The binder covered one face of a bacterial GDP-mannose pyrophosphatase, a surface made of an exposed β-strand, neighbouring strands rich in charged and aromatic side chains, and several loops. The structures and outcomes described here are model predictions, and none was checked by experiment.

Target sequence: MPRKPQHPECLSRRLSYQGRKFGFEVATLRLPNGVEGELETIRHPGGAMAVPVAADGRFVLVRQYRFPMGEWLLEFPAGTVEAGEAPEGTIRRELEEETGFRAHHWDFLGDFPLTPGYSDEYIHAYLARELEPLDDPPAQDDDEDLETVLLTGEELMAAARAGEADAKTLGGYLLVRGRLG

Starting minibinder, 94 residues: RRREFTYDGEWPNPRRRRYRDPDEGFELSINIEMDDGVVEISGNITDAAFRELARVAFELIEDESLSDEEFADRLEAFVDSDEDLAGLFRYVRR

The binder's first strand paired with the target's, Phe5 and Tyr7 making backbone hydrogen bonds to target Leu15 and Arg13, respectively. The following loop reached target His44 and Tyr122, while the first helix lay across target Leu15 to Gln18. Each variant was compared with the parent sequence, the best design up to that point. All substitutions were in the binder.

## Variant 1: F5L and P22L

Phe5 rested against target Leu15, and loop residue Pro22 against target Gly84. Predicted affinity was essentially unchanged, and neither substitution was kept. Leu5 preserved both the backbone pairing and the side-chain contact, suggesting that an aromatic ring was dispensable here. Leu22 met target Ala86 instead of Gly84.

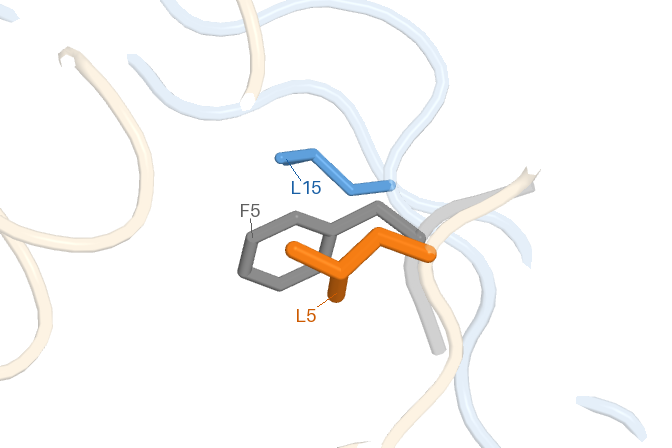
F5L beside target Leu15, with the old side chain in gray, the new one in orange and the target in blue. The close-ups each come from a single predicted structure, whose polar contacts are dashed; the text goes by what most predictions agree on, which may be fewer bonds.

## Variant 2: Y7Q and F58N

Tyr7 lay against target Arg13 and Glu25 and hydrogen-bonded to Glu25 and Arg43. Helix residue Phe58 covered target Leu15 through Gln18. By the model, this variant was far less likely to bind, and it was discarded. It could not be placed reliably on the target, perhaps because smaller polar amides had replaced both broad packing surfaces.

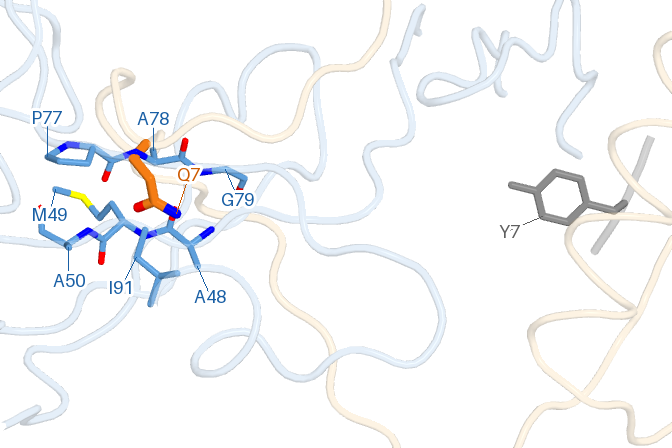
Y7Q, with the variant laid onto the earlier design's pose, near target Ala48, Met49, Ala50 and Pro77.

## Variant 3: Y7F and P14I

Y7F removed the hydroxyl through which Tyr7 bonded to target Glu25 and Arg43, while P14I replaced a loop proline touching target Asp120 and Tyr122. Much weaker binding was predicted, so the parent stayed. No dependable binding arrangement emerged. Lost hydrogen bonds, a looser loop or both may have been responsible.

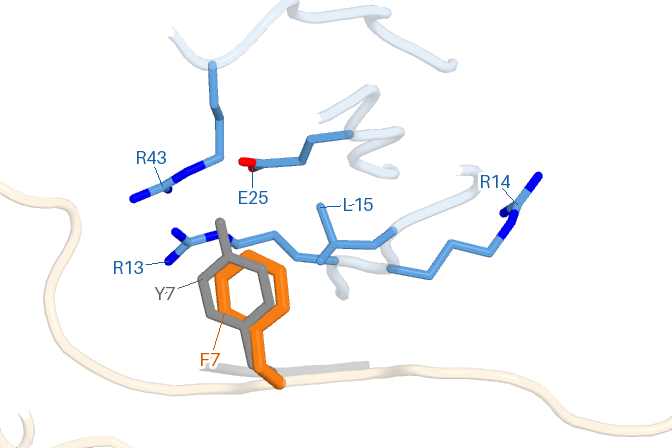
Y7F with target Arg13, Leu15, Glu25 and Arg43.

## Variant 4: A48M and F50S

Ala48 and Phe50, in the first helix, only grazed target Ala83 and Arg43, respectively. The pair was expected to reduce affinity sharply and was dropped. The complex was too uncertain to interpret, and such faint original contacts explained little. Serine may have deprived the binder's own core of a large hydrophobic group, or methionine may have crowded the interface.

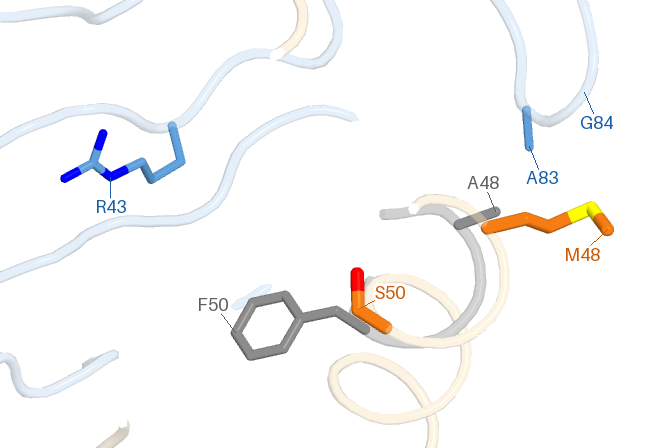
A48M and F50S near target Arg43, Ala83 and Gly84.

## Variant 5: Y7F and Y19P

Here the loss of the Tyr7 hydroxyl was combined with proline at Tyr19, a loop position without a persistent target contact. The variant was expected to be a weaker binder and was set aside. Phe7 kept the strand pairing and lay against target Arg13, Leu15 and Glu25, but could not hydrogen-bond to Glu25 or Arg43. That was a plausible cost, although Pro19 might also have strained the loop.

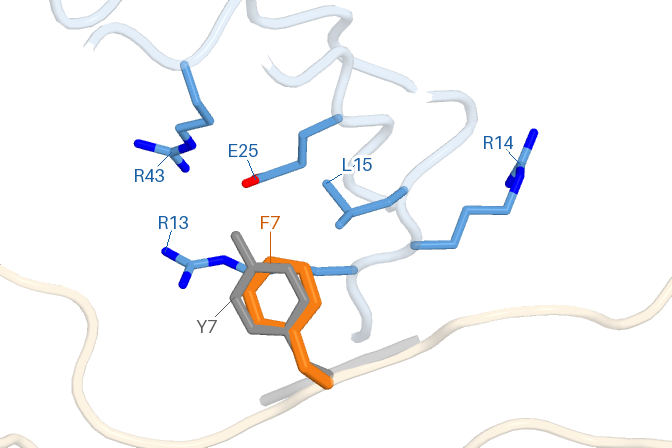
Y7F among target Arg13, Leu15, Glu25 and Arg43.

## Variant 6: F5Y and R15N

Phe5 contacted target Leu15. Loop residue Arg15 formed a salt bridge with target Asp111, and both touched and hydrogen-bonded to target Tyr122. The variant was about level with the parent by the score and did not replace it. Tyr5 behaved like phenylalanine. Asn15 bonded to the target's His44 backbone and, through its own backbone, to His124, which may have offset the lost arginine contacts.

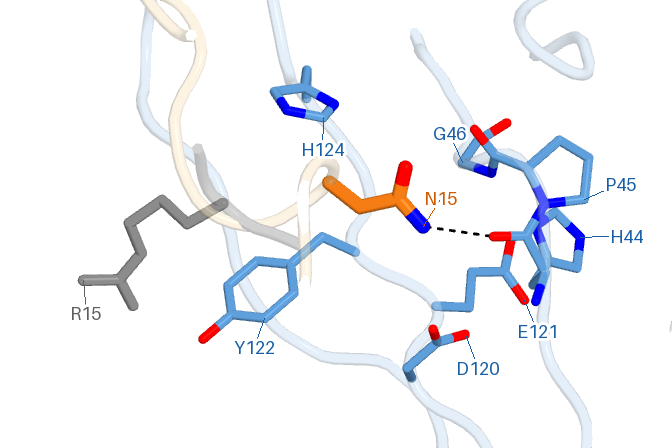
R15N with target His44, Asp120, Tyr122 and His124.

## Variant 7: E4D and Y19L

Glu4, on the first strand, leaned against target Arg14, whereas Tyr19 had no lasting partner on the target. The model found binding about as likely as before, and the parent was retained. The shorter Asp4 formed a salt bridge with Arg14, and Leu19 stayed clear. Exposed charge pairs often contribute little because water competes for both partners, which may have applied here.

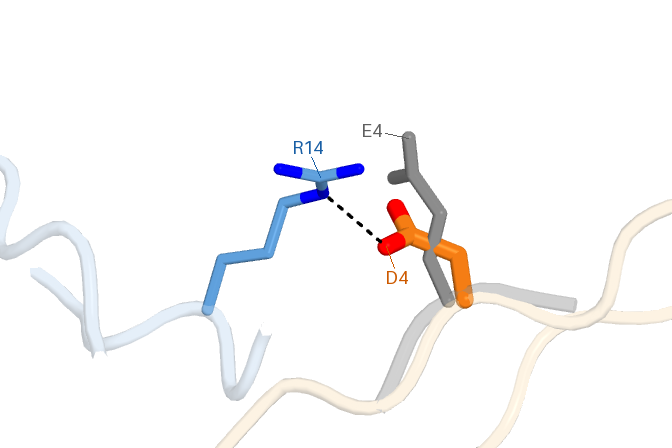
E4D beside target Arg14.

## Variant 8: F58M and V79L

Phe58 spanned target Leu15, Ser16, Tyr17 and Gln18, while Val79 lay off the interface in the second helix. This variant was predicted to bind more tightly and became the parent sequence. Met58 settled against Leu15 alone, and Leu79 did not engage the target. Flexible methionine may have fitted the strand more comfortably, or leucine may have improved the binder's internal packing.

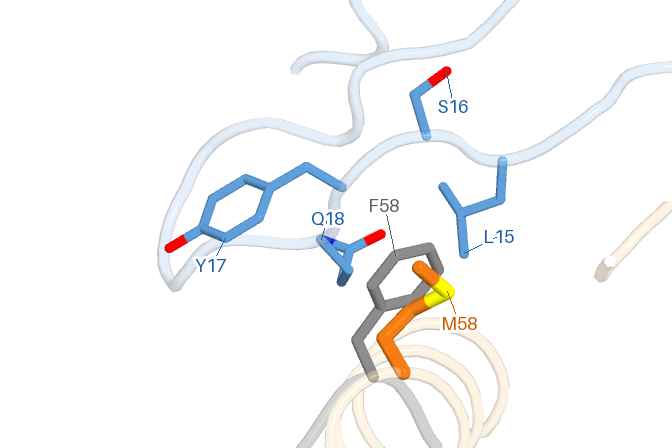
F58M alongside target Leu15, Ser16, Tyr17 and Gln18.

## Variant 9: T6V, E27P and A54G

Thr6 touched target Arg14, Glu27 sat off the interface in the second strand, and helix residue Ala54 met target Gln18. Together the substitutions left predicted affinity much as it was, and the variant was not adopted. Val6, shaped like threonine, preserved the Arg14 contact. Pro27 stayed off the target, and Gly54 merely brushed Leu15 and Gln18.

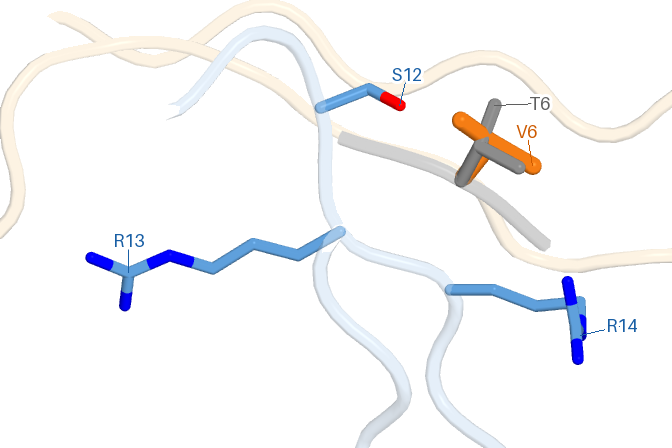
T6V next to target Ser12, Arg13 and Arg14.

## Variant 10: E27P, D47E and A54G

E27P and A54G, the latter facing target Gln18, were now combined with D47E in the first helix. Asp47 had originally paired with target Arg43 but no longer did so in this parent. The combination was expected to enhance affinity, and all three substitutions were carried forward.

None of the new residues made a firm target contact, but the surroundings shifted. Binder Arg17 gave up its bonds to target His44 and Asp120 and reached Pro87, while binder Pro22 and Ala48 met target Glu85 and Ala83, respectively. Comparison with variant 9 suggested that either Glu47 helped or Val6 had masked a benefit from the shared substitutions.

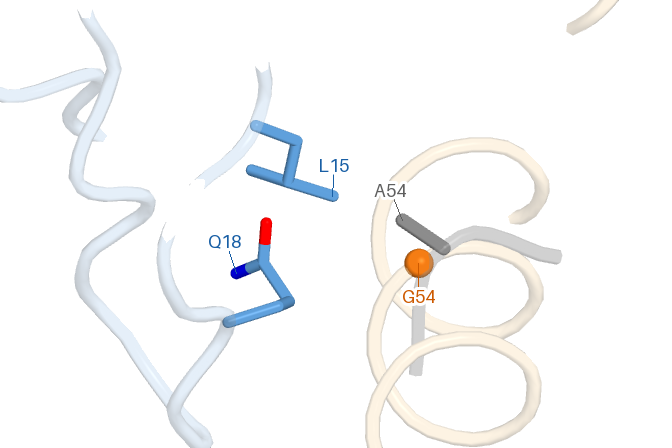
A54G facing target Leu15 and Gln18.

## Variant 11: P14F and R51Y

Pro14 lay against target Tyr122, and helix residue Arg51 against target Gln18. The variant was inferior by the score and was rejected. Tyr51 still met Gln18, but Phe14 left Tyr122 and only skimmed His124. Binder Arg17 lost target Pro45 and Pro87, and binder Arg18 lost His124, as might happen if proline had been holding the loop in shape.

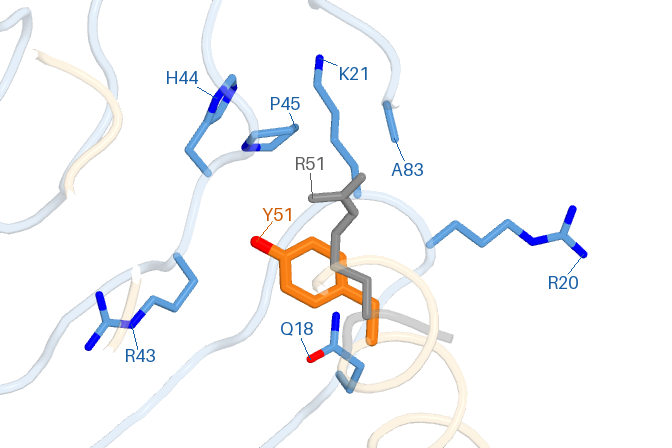
R51Y near target Gln18, Lys21, Arg43 and Pro45.

## Variant 12: R1Q, F5M and G54A

Arg1 hydrogen-bonded to the backbone of target Ser16, Phe5 contacted Leu15, and Gly54 lightly touched Leu15 and Gln18. The model rated this variant less likely to bind, leaving the parent in place. Met5 maintained the Leu15 contacts and Ala54 regained Gln18, but the shorter Gln1 lost Ser16. That missing bond was the most visible cost, though the other substitutions could have contributed.

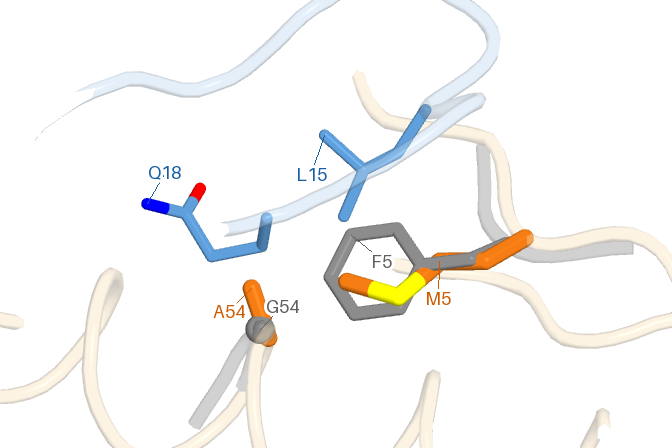
F5M and G54A with target Leu15 and Gln18.

## Variant 13: L28V and E62D

Leu28, in the second strand, and Glu62, in the first helix, both lay outside the interface. The resulting variant was expected to be a stronger binder and took over as the parent. Neither new residue engaged the target, and Tyr7 lost its hydrogen bond to target Arg43, so the contacts did not explain the gain. Valine's preference for β-strands may have steadied the fold.

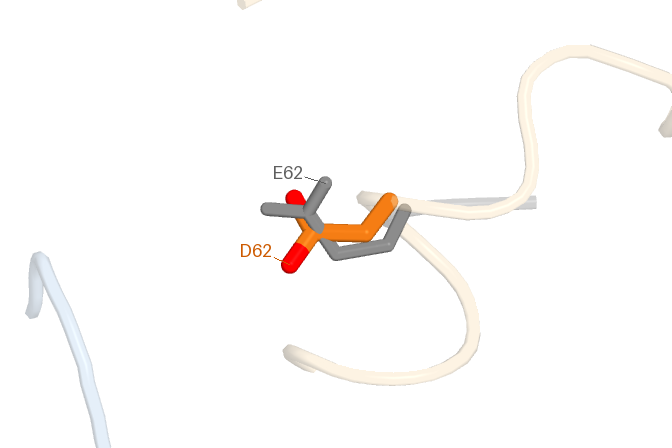
E62D, with no target residue close enough to be drawn.

## Variant 14: R15Q and R55G

Arg15 now rested on target Tyr122, and helix residue Arg55 on target Gln18. Binding was predicted to be far weaker, and both substitutions were abandoned. Gln15 retained Tyr122, but Gly55 scarcely reached Gln18, and binder Pro14 and Arg17 lost contacts. Because asparagine had been tolerated at position 15, suspicion fell more on Gly55, which removed a long side chain and could have loosened the helix.

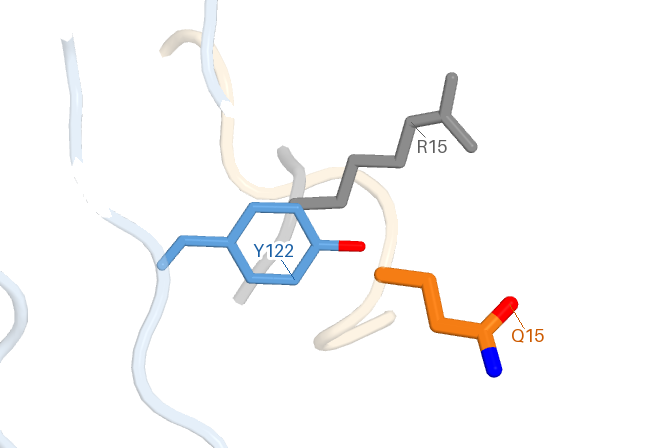
R15Q beside target Tyr122, with the old binder laid onto the new pose.

## Variant 15: Y7F and A48D

Tyr7 still hydrogen-bonded to target Glu25, and Ala48 touched target Ala83. These substitutions were expected to reduce affinity and were not kept. Asp48 added a bond to the target's Gly84 backbone. Phe7 retained its packing but lost the Glu25 bond, and binder Gly9 lost its backbone bond to target Arg13. Every variant containing Y7F had fared poorly, implicating the hydroxyl, although the substitution was never tried alone.

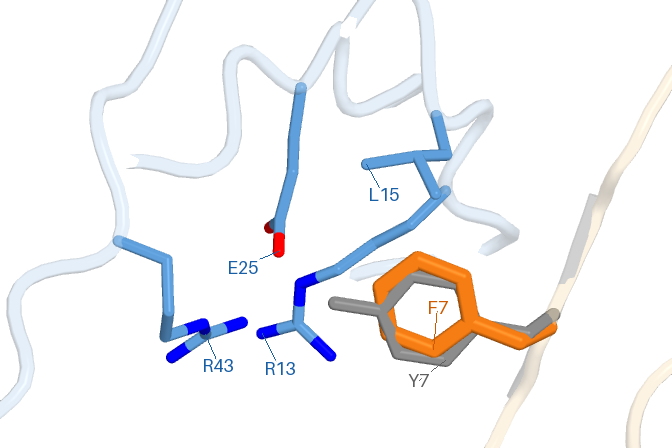
Y7F with target Arg13, Leu15, Glu25 and Arg43.

## Variant 16: P14T and R51E

Pro14 contacted target Tyr122, while Arg51 extended across target Gln18 and Pro45. A much weaker binder was expected, and the parent stood. Thr14 came away from the target, the shorter Glu51 reached only Gln18, and binder Arg17 lost target Pro45, Val81 and Pro87. Both a more mobile loop and reduced reach from the helix were plausible causes.

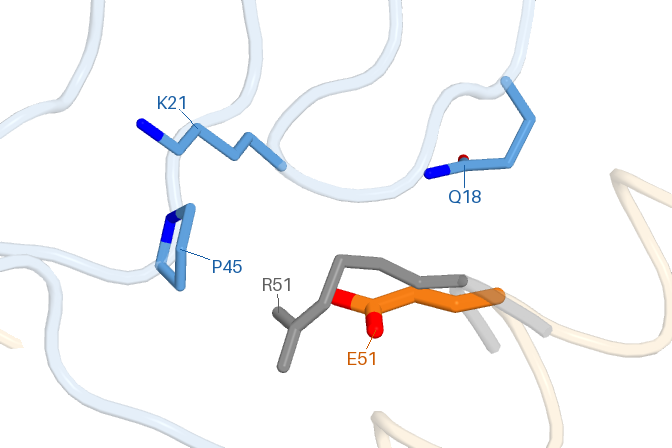
R51E near target Gln18, Lys21 and Pro45.

## Variant 17: E4A and R51E

This time the replacement of Arg51, which spanned target Gln18 and Pro45, accompanied that of Glu4, which only brushed target Arg14. The variant proved far inferior by the score and was discarded. Ala4 kept the faint contact, whereas Glu51 again missed Pro45, and binder Gly9 and Ala48 lost their target partners. Since Pro14 was intact, the repeated decline pointed toward Glu51, through its shorter reach or reversed charge.

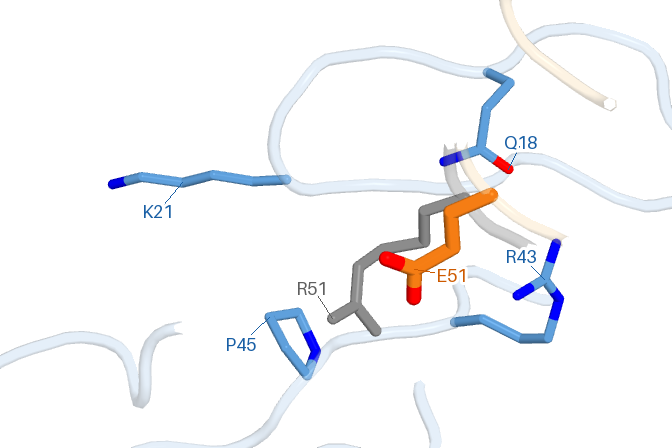
R51E with target Gln18, Lys21, Arg43 and Pro45.

## Variant 18: M58F and G87D

Met58 lay against target Leu15 and Ser16, and binder Gly87 occupied a loop off the interface. The variant was predicted to bind more weakly, so the parent was retained. Phe58 extended to target Tyr17, and binder Glu4 and Arg15 gained polar contacts, none of which explained the decline. The result agreed with a preference for methionine at position 58, but Asp87 might instead have disturbed a loop that needed glycine's flexibility.

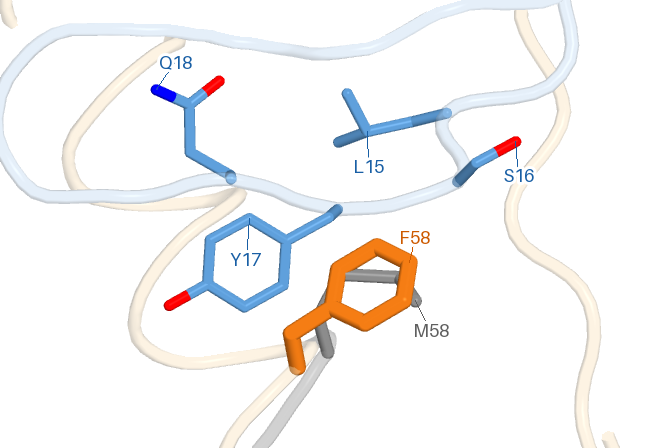
M58F alongside target Leu15, Ser16 and Tyr17.

## The final design and the target's preferences

Variant 13 was the best design overall. It carried E27P, L28V, D47E, A54G, F58M, E62D and V79L, had a confidently modelled interface, and was predicted to bind far more tightly than the starting design.

Final sequence: RRREFTYDGEWPNPRRRRYRDPDEGFPVSINIEMDDGVVEISGNITEAAFRELGRVAMELIDDESLSDEEFADRLEAFLDSDEDLAGLFRYVRR

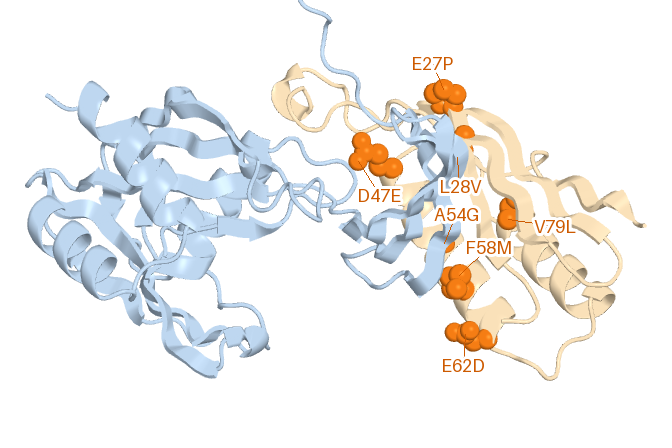
The final complex, with the target in pale blue, the binder in pale orange and side chains that differ from the start as orange spheres.

The predictions favored a binder strand paired with target Arg13 to Leu15. Position 5 accepted phenylalanine, leucine or tyrosine against Leu15, whereas position 7 appeared to need tyrosine, with a ring for Arg13 and a hydroxyl for Glu25. In the binder's loop, Pro14 was best left against target Tyr122, with Arg17 reaching target Pro45, Val81 and Pro87, and Arg18 covering target Phe108 and His124. On the helix, the model favored long arginines at positions 51 and 55 over target Gln18, a small residue at 48 and, tentatively, methionine at 58.

The changes to avoid, each judged only in combination, were removal of the Tyr7 hydroxyl, replacement of Pro14 or Phe50, glutamate at 51 and glycine at 55. Extra contacts did not reliably raise predicted affinity. The gains came with substitutions lying mostly at or beyond the edge of the interface, suggesting that the predictions favored keeping the main contacts while refining the fold that presented them.